Q: What surface does this antibody Fv cover on its target, the DNA-directed RNA polymerase subunit alpha from Planctomycetota?

Target: MPRIPLNSVDQQHDDLLAKLEMSTAEIGLTVRTTNCLEEKGIFTVRDLLNCTPADLLSISNFGEKTLDEVYSALEGVGFYRHTRQLARATAVAV

Starting Fv: VH: EVQLVESGAEVKKPGSSVKVSCKASGDNFKFYSISWVRQAPGQGLEWMGGIIPVIGKINYAQKFQGRVTITADESTSTAYMELSSLRSEDTAVYYCARSIIDFNYNGEGYYQMAVWGQGTTVTVSS VL: QSALTQPASVSGSLGQSVTISCTGSSSNIGYYGSVSWYQQHPGKAPNLMIYDTNRASGVSNRFSGSKSGNTASLTISGLQAEDEADYYCSSLGDDYRGVFGGGTKLTVL

A model of the two together, with the target as the first chain:
């Protein structure tokens, strides 16, 4: 069985830097969501990672469903907000 | 092999400020989280805050919000913690600690403080 | 007052096992799911022993971590004299702020 190759530390860092510069549109957010974010000066993955859930929820027309969209898109490119999503998902499922 | 070397012991008067440095050896400084943890004599560990240089994220413990400033200088691989309006209860050993940023489902990395500085004793006395 | 509760002290005899508990809430241990354990000998910096269920590099397999709901546990088997130290649990809250438990003094009898 072949071994799954692991990226070198330098490759992992280069990948991280590239992902941080991705725009909100590049990670698959809807135009509506991207417009909401851009109105508040939030343009990139780096910007998103610096926001709290409360920061995002304070945006006009930005509710829990839009927050879930953002976190799902971030997870799609490897930024796991899993613990925040898990806590929210657990509360809903109970 | 990474080491964290902190600045020397400080004796301070109440009302003043202290700035402790934490120099990391090795490469890739901006890709690590640096946390600051203090311990008053005979007391437990207390997380003060941390910085993730690569994204520019800084978090402070609520208790220290407004009195603590954490910064990093990537060109010198050095993190700084400044605590203002010092009181006698701020007498403690101040540690810096390094974690690896973790972006997987297990939440590993940010909280894995595997490398610690030697500690900086700050004494606040009148 | 710490958001993570540990017993102030535990004791055990040489060769026995002890378990140190760390109880938090759904906003930290139950939310994040990951707990780290640190050992501290007098006058020294803390030393990472366990992160989640993994042993840190160079840590004896006598140390193991487990978690159930809002409670994490550190188990030390085959107690040795050098295990006598203070032990701290640590977790990350839902606001990405770290927190330490109050610490547990382990006495080896």
């Amino acid at each position: 069985m072949p071994r799954i190759p692991l990226n070198s530390v330098d490759q992992q860092h280069d990948d991280l830097l590239a992902k941080l510069e991705m725009s909100t549109a590049e990670i698959g957010l809807t135009v509506r969501t991207t417009n909401c974010l851009e109105e508040k000066g939030i343009f990139t993955v780096r910007d998103l990672l610096n926001c709290t859930p409360a920061d995002l929820l304070s945006i006009s027309n930005f509710g829990e469903k839009t927050l879930d969209e953002v976190y799902s898109a971030l997870e799609g490119v490897g930024f796991y907000r899993h613990t925040r999503q898990l806590a929210r998902a657990t509360a809903v499922a109970v | 092999e990474v080491q964290l070397v902190e600045s020397g012991a400080e004796v301070k008067k109440p009302g003043s400020s202290v700035k402790v440095s934490c120099k990391a050896s090795g490469d890739n400084f901006k890709f690590y989280s640096i946390s600051w943890v203090r311990q008053a004599p005979g007391q437990g560990l207390e997380w003060m805050g941390g910085i993730i240089p690569v994204i520019g994220k800084i978090n402070y413990a609520q208790k220290f919000q407004g009195r603590v400033t954490i910064t990093a200088d990537e060109s010198t691989s050095t993190a700084y913690m400044e605590l203002s309006s010092l009181r006698s209860e701020d007498t403690a050993v101040y540690y810096c600690a390094r974690s690896i940023i973790d972006f997987n489902y297990n939440g590993e990395g940010y909280y894995q403080m595997a490398v610690w500085g030697q500690g900086t004793t700050v004494t606040v006395s009148s | 007052q710490s958001a993570l509760t540990q017993p102030a002290s535990v004791s055990g005899s040489l060769g026995q096992s002890v378990t140190i508990s760390c109880t938090g809430s759904s906003s930290n241990i139950g939310y994040y799911g990951s707990v780290s354990w640190y050992q501290q000998h007098p006058g020294k910096a803390p030393n990472l022993m366990i992160y989640d269920t993994n042993r840190a590099s160079g840590v004896s397999n006598r140390f193991s971590g487990s978690k159930s709901g809002n409670t994490a546990s550190l188990t030390i088997s085959g107690l040795q004299a050098e295990d006598e130290a203070d032990y701290y649990c640590s977790s990350l809250g839902d606001d990405y702020r770290g927190v330490f438990g109050g610490g547990t003094k382990l006495t080896v009898l």

A: It covers a largely helical surface, including target His13, Leu16, Leu17, Leu20, Arg46, Asn50 and a stretch from Arg81 to Arg84. Numbering is sequential along each chain, without an antibody scheme. Every structure and binding outcome here is computed, not measured.

Q: With the start as the baseline, will heavy-chain K30L, I55H and Y105Q let the binder engage the target more strongly?

A: No, far less strongly, by prediction. Heavy-chain Ile55 rests against target Leu20 and hydrogen-bonds through its backbone to target Asn50, while heavy-chain Lys30 and Tyr105 only graze the surface. The candidate has no reliable pose. Polar histidine may suit Leu20 poorly, but the edits cannot be separated.

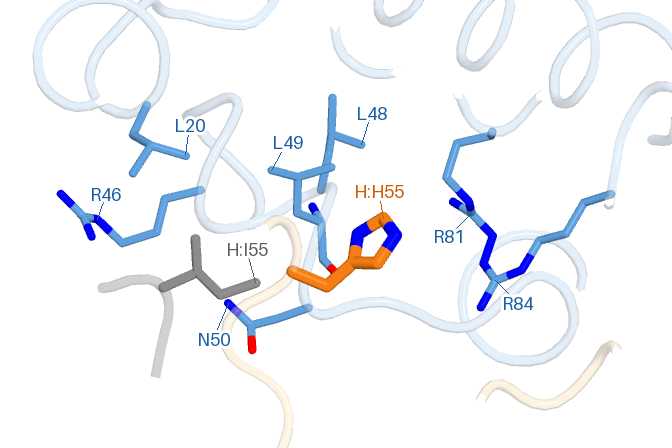
Heavy-chain I55H on the earlier pose, with the old side chain gray, the new orange, and target residues including Leu20, Arg46 and Asn50 blue. Only one of the repeated predictions is pictured each time, with dashes for its possible hydrogen bonds; the text counts only contacts that most of the models share.

Q: Does heavy-chain F31N bind less well than the baseline?

A: Yes, far less well in the prediction, with no dependable pose. Heavy-chain Phe31 lies against target His13, Leu16 and Leu17, and small, polar asparagine probably cannot cover that largely greasy patch.

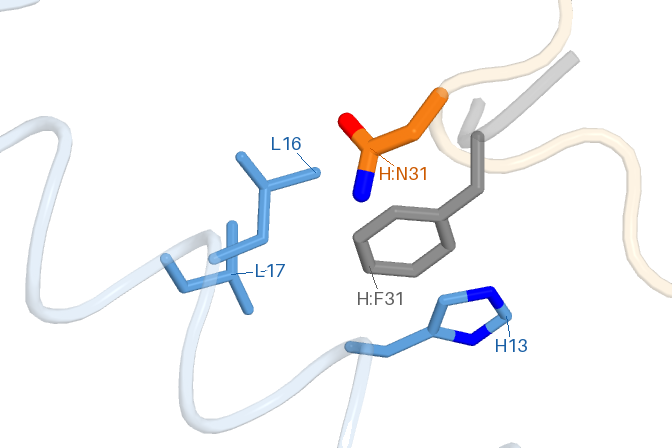
Heavy-chain F31N on the earlier pose, beside target His13, Leu16 and Leu17.

Q: Does the candidate with heavy-chain F31M, G56E and F103Y lose affinity?

A: Yes, predicted affinity falls sharply. The edits remove the heavy-chain Phe31 ring, put a charge near target Asn50, and add a hydroxyl to the ring touching target Leu16. Any could hurt, and the pose is too uncertain to tell.

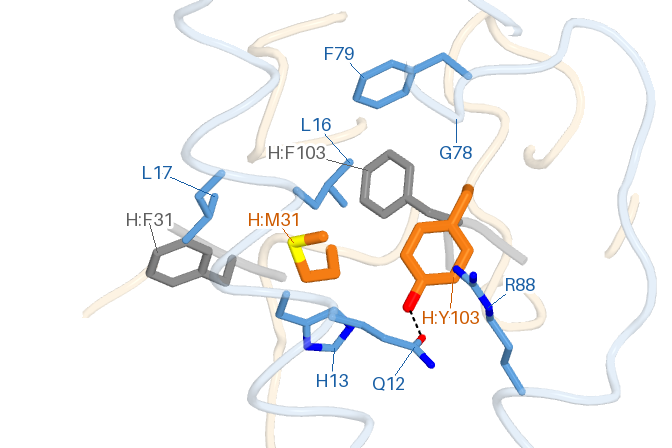
Heavy-chain F103Y and F31M near target His13, Leu16, Leu17 and Phe79.

Q: Will heavy-chain N28T, K30Y and F103M strengthen engagement?

A: No, predicted binding weakens. In the baseline, heavy-chain Asn28 hydrogen-bonds to target His13, and heavy-chain Phe103 meets target Leu16. Disturbing either might matter, as might a bulky tyrosine near target Leu17, but the new contacts are unresolved.

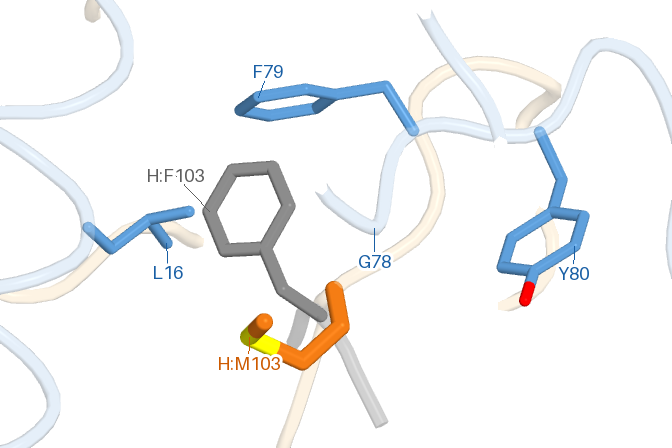
Heavy-chain F103M near target Leu16, Gly78, Phe79 and Tyr80.

Q: Does the candidate with heavy-chain V54L, I55L and F103Y bind less well?

A: Yes, it is predicted to, and no clear pose emerges. The backbones of heavy-chain Val54 and Ile55 hydrogen-bond to target Arg46 and Asn50. Leucine keeps both positions greasy but branches differently, so shape may matter, unless the added tyrosine hydroxyl is responsible.

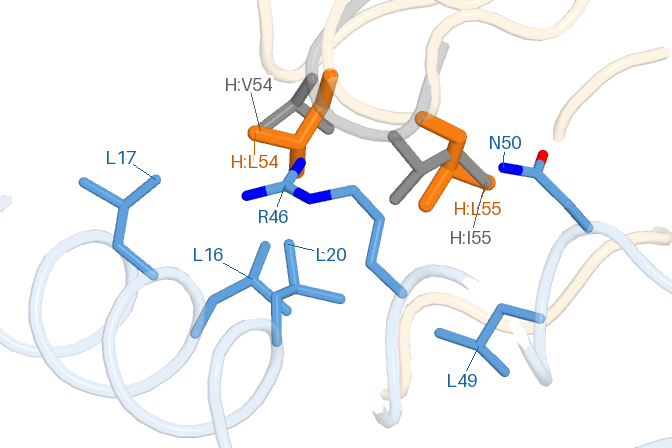
Heavy-chain V54L and I55L near target Leu20, Arg46 and Asn50.

Q: Do heavy-chain K57V and light-chain Y31Q cost affinity?

A: Yes, modelled affinity is lost. The valine, like the lysine, only brushes target Leu49 and Asn50. Light-chain Tyr31 leans on target Arg84, which glutamine scarcely reaches in the shifted pose, so the missing ring is a plausible cause.

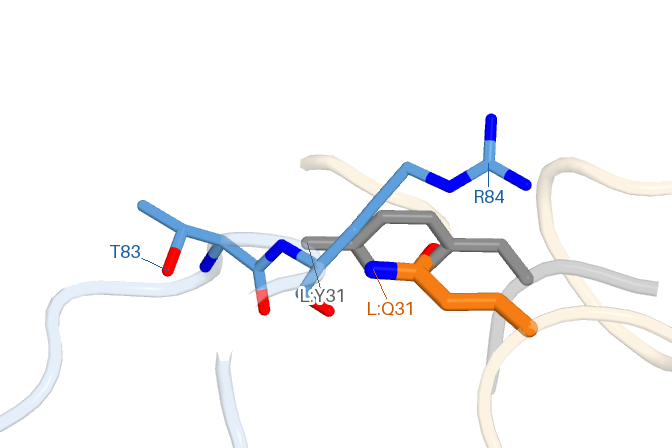
Light-chain Y31Q beside target Thr83 and Arg84, with the old binder laid onto the new pose.

Q: Will heavy-chain F31T give a stronger hold?

A: No, a far weaker one is predicted, without a trustworthy pose. Threonine, like asparagine, is probably too small and polar to span target His13, Leu16 and Leu17.

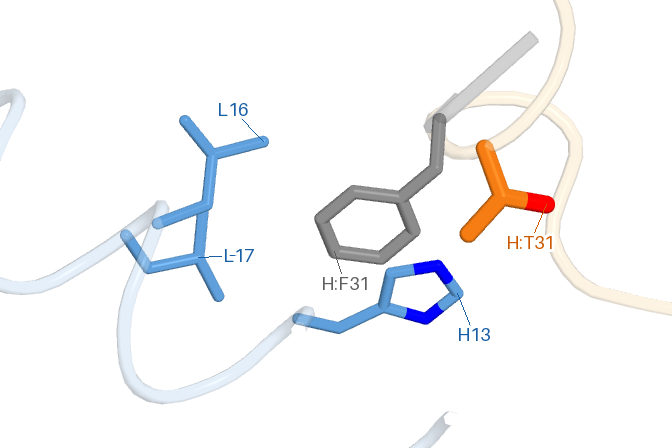
Heavy-chain F31T on the earlier pose, beside target His13, Leu16 and Leu17.

Q: Does heavy-chain I55N bind less well than the baseline?

A: Yes, far less well, as computed, and its placement is uncertain. Asparagine could still offer a backbone hydrogen bond to target Asn50, so the likelier loss is isoleucine's nonpolar contact with target Leu20.

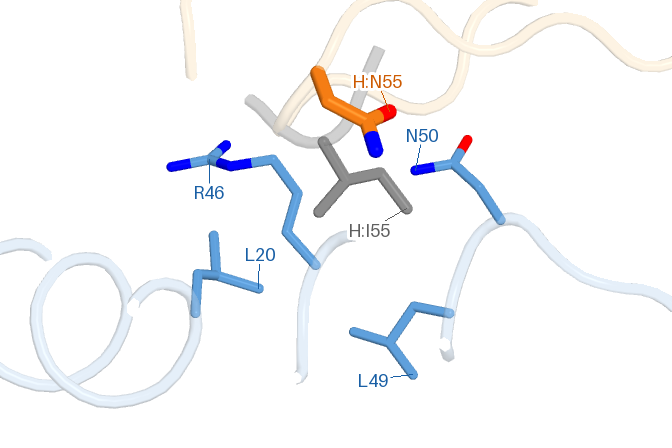
Heavy-chain I55N on the earlier pose, near target Leu20, Arg46, Leu49 and Asn50.

Q: Does the candidate with heavy-chain D102E and light-chain Y32D lose affinity?

A: No, it gains predicted affinity and becomes the baseline. Heavy-chain Asp102 has no lasting contact, whereas glutamate, one carbon longer, reaches target His13 and hydrogen-bonds to it. The light-chain edit trades packing against target Thr83 for a faint touch on target His82. As the pose shifts, heavy-chain Phe103 meets target Leu49 and light-chain Tyr96 meets target Thr52. Neither edit can take sole credit.

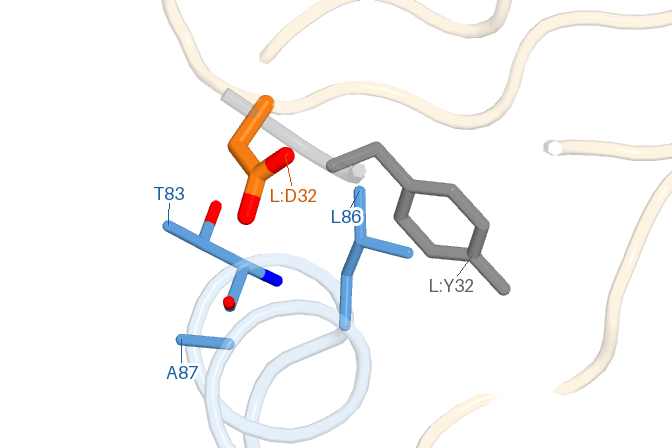
Light-chain Y32D near target Thr83, Leu86 and Ala87.

Q: Will heavy-chain V54M, I55T and E108L let it engage more strongly?

A: No, less strongly in the model. Methionine adds packing against target Leu16, Leu17 and Leu20, threonine adds hydrogen bonds to target Arg46 and Asn50, and leucine reaches target His82. But the binder shifts, heavy-chain position 55 leaves target Leu20, and heavy-chain Phe31 leaves target Leu16. Those losses may outweigh the additions.

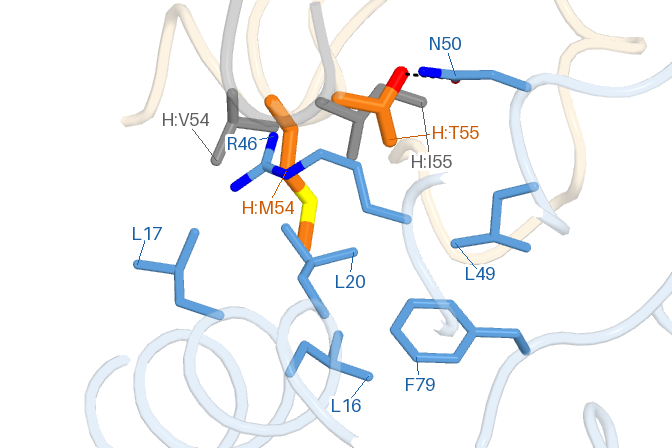
Heavy-chain I55T and V54M near target Leu16, Leu17, Leu20, Arg46 and Asn50.

Q: Does heavy-chain N28S bind less well?

A: No, about as well by prediction, so the baseline stays. Serine gives up most of asparagine's contact with target His13, while the shifted pose gains some contacts and loses others. Asparagine seems dispensable in this background.

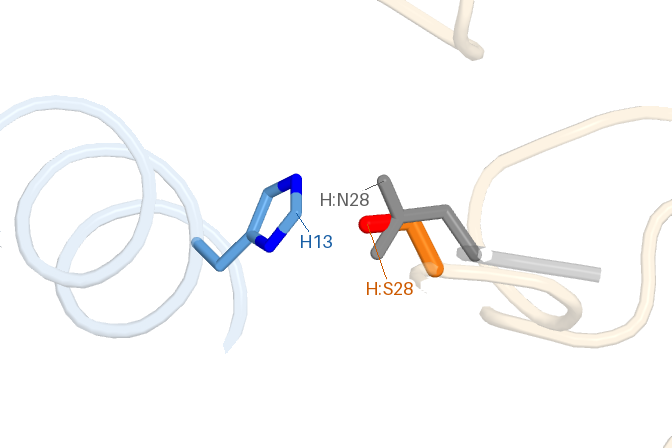
Heavy-chain N28S beside target His13.

Q: Does heavy-chain K57R lose affinity?

A: No, computed affinity rises, and the edit joins the baseline. Arginine keeps lysine's hydrogen bond to the backbone of target Leu49, though not its packing against target Asn50. Light-chain Tyr96 now touches target Cys51 and bonds to its backbone, so the benefit may be partly indirect.

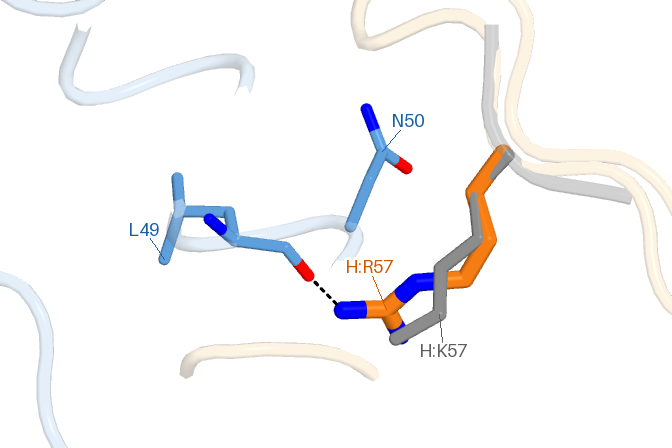
Heavy-chain K57R beside target Leu49 and Asn50.

Q: Will light-chain D95I strengthen engagement?

A: No, weaker binding is expected. Aspartate skims target Thr52, while isoleucine finds no stable partner. The pose moves and neighbouring light-chain Tyr96 loses target Cys51 and Thr52, which may explain the decline.

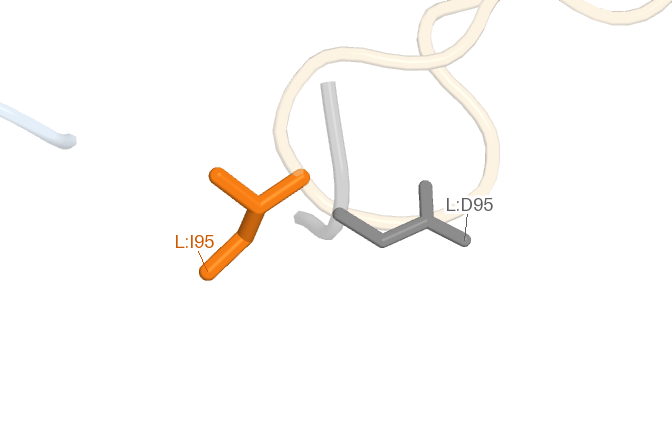
Light-chain D95I, with the old binder laid onto the new pose and no target residue close enough to draw.

Q: Does the candidate with heavy-chain Y32Q and light-chain Y31W and D52T bind less well?

A: Yes, far less well, according to the prediction. Light-chain Tyr31 grazes target Pro53, whereas tryptophan settles against target Arg81 in a shifted pose. The other two positions lack consistent target contact before and after. These contacts do not explain so large a drop.

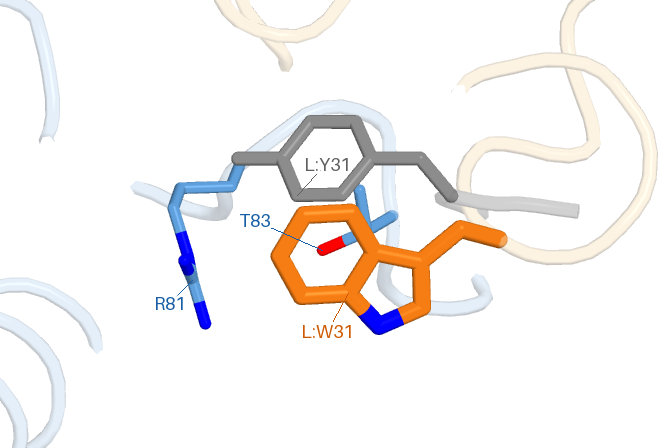
Light-chain Y31W beside target Arg81 and Thr83, with the old binder laid onto the new pose.

Q: Does heavy-chain Q112T cost affinity?

A: No, predicted affinity is roughly preserved, and the baseline is unchanged. Neither side chain holds on to the target. A shift brings light-chain Ser34 against target His82, without evident benefit.

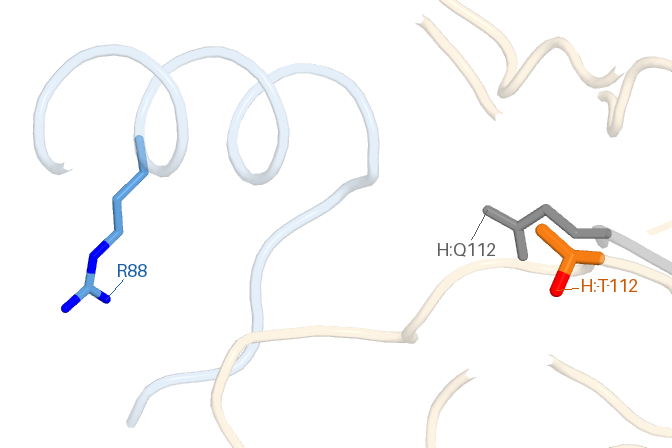
Heavy-chain Q112T with target Arg88.

Q: Will heavy-chain G107L with light-chain Y31M and G33L give a stronger hold?

A: Yes, stronger in the model, and all three enter the baseline. Neither glycine has a lasting contact. Heavy-chain Leu107 nestles among target Leu49, Tyr71, Phe79, Tyr80 and Arg81, and light-chain Leu33 meets target Leu86, while light-chain Met31 holds nothing. In the shifted pose, heavy-chain Tyr105 and Leu107 both form backbone-to-backbone hydrogen bonds with target Tyr80, and heavy-chain Glu108 engages target Arg81 and His82, although light-chain Tyr96 releases target Cys51. Filling a largely hydrophobic hollow plausibly helps, but no candidate isolates that edit.

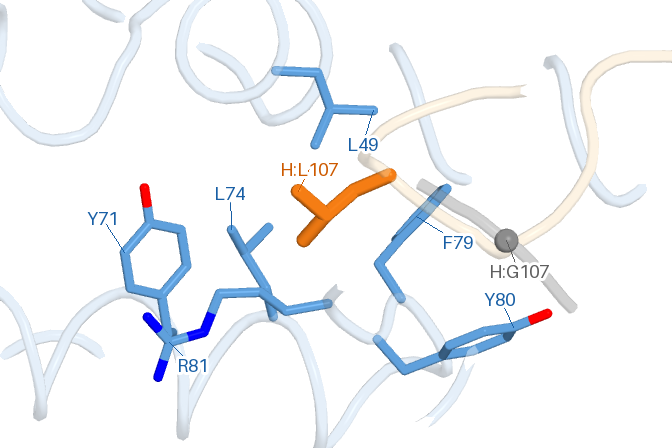
Heavy-chain G107L among target Leu49, Tyr71, Phe79 and Tyr80, with the old binder laid onto the new pose.

Q: Does heavy-chain R57P bind less well than the baseline?

A: Yes, predicted binding is far weaker. Heavy-chain Arg57 hydrogen-bonds to the backbone of target Leu49 and, through its own backbone, to target Asn50. Proline merely brushes that asparagine. The pose shifts, heavy-chain Ile55 loses its bond to target Asn50, and heavy-chain Tyr105 and Asn106 stop packing against target Tyr80. Proline's rigid ring and lack of hydrogen-bond donors probably disrupt this network.

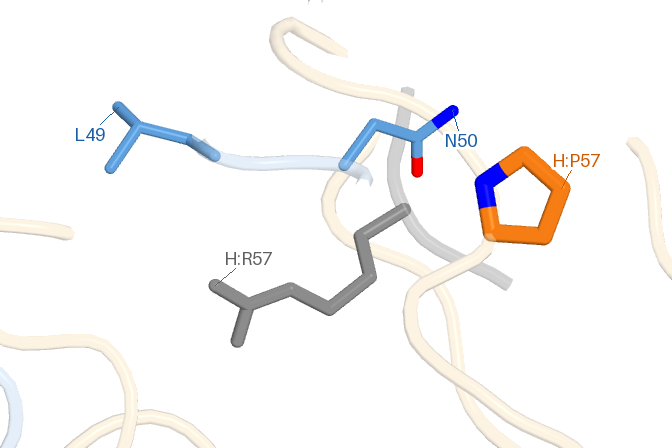
Heavy-chain R57P beside target Leu49 and Asn50.

Q: Which design ranks best overall?

A: The one carrying heavy-chain K57R, D102E and G107L with light-chain Y31M, Y32D and G33L. It is predicted to bind far better than the start, with a confidently modelled interface.

Its sequence: VH: EVQLVESGAEVKKPGSSVKVSCKASGDNFKFYSISWVRQAPGQGLEWMGGIIPVIGRINYAQKFQGRVTITADESTSTAYMELSSLRSEDTAVYYCARSIIEFNYNLEGYYQMAVWGQGTTVTVSS VL: QSALTQPASVSGSLGQSVTISCTGSSSNIGMDLSVSWYQQHPGKAPNLMIYDTNRASGVSNRFSGSKSGNTASLTISGLQAEDEADYYCSSLGDDYRGVFGGGTKLTVL

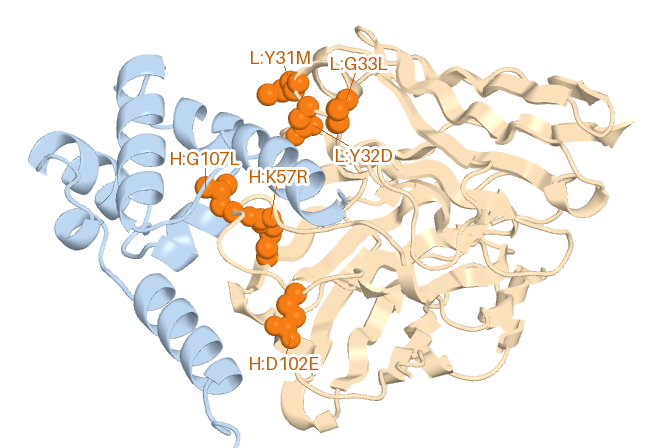
The whole final complex, with the target pale blue, the binder pale orange, and side chains that differ from the start as orange spheres.

Q: What does this target want from a binder?

A: The predictions favor hydrophobic cover for its helical leucines: an aromatic heavy-chain Phe31 over target His13, Leu16 and Leu17, and a branched, nonpolar heavy-chain Ile55 against target Leu20. They also favor arginine at heavy-chain position 57, hydrogen-bonding to target Leu49 and Asn50. Single edits support all three.

Grouped edits suggest, less firmly, what the third heavy-chain loop needs: a long, polar Glu102 reaching target His13, a nonpolar Phe103 against target Leu16 and Leu49, and a hydrophobic Leu107 by target Tyr71 and Phe79, with backbone pairing to target Tyr80. Light-chain Leu33 and Tyr96 add packing against target Leu86 and Thr52.

The predictions disfavor small polar residues at heavy-chain positions 31 and 55, proline at heavy-chain 57, and isoleucine at light-chain 95. They also suggest caution with edits that add contacts while displacing established hydrophobic packing.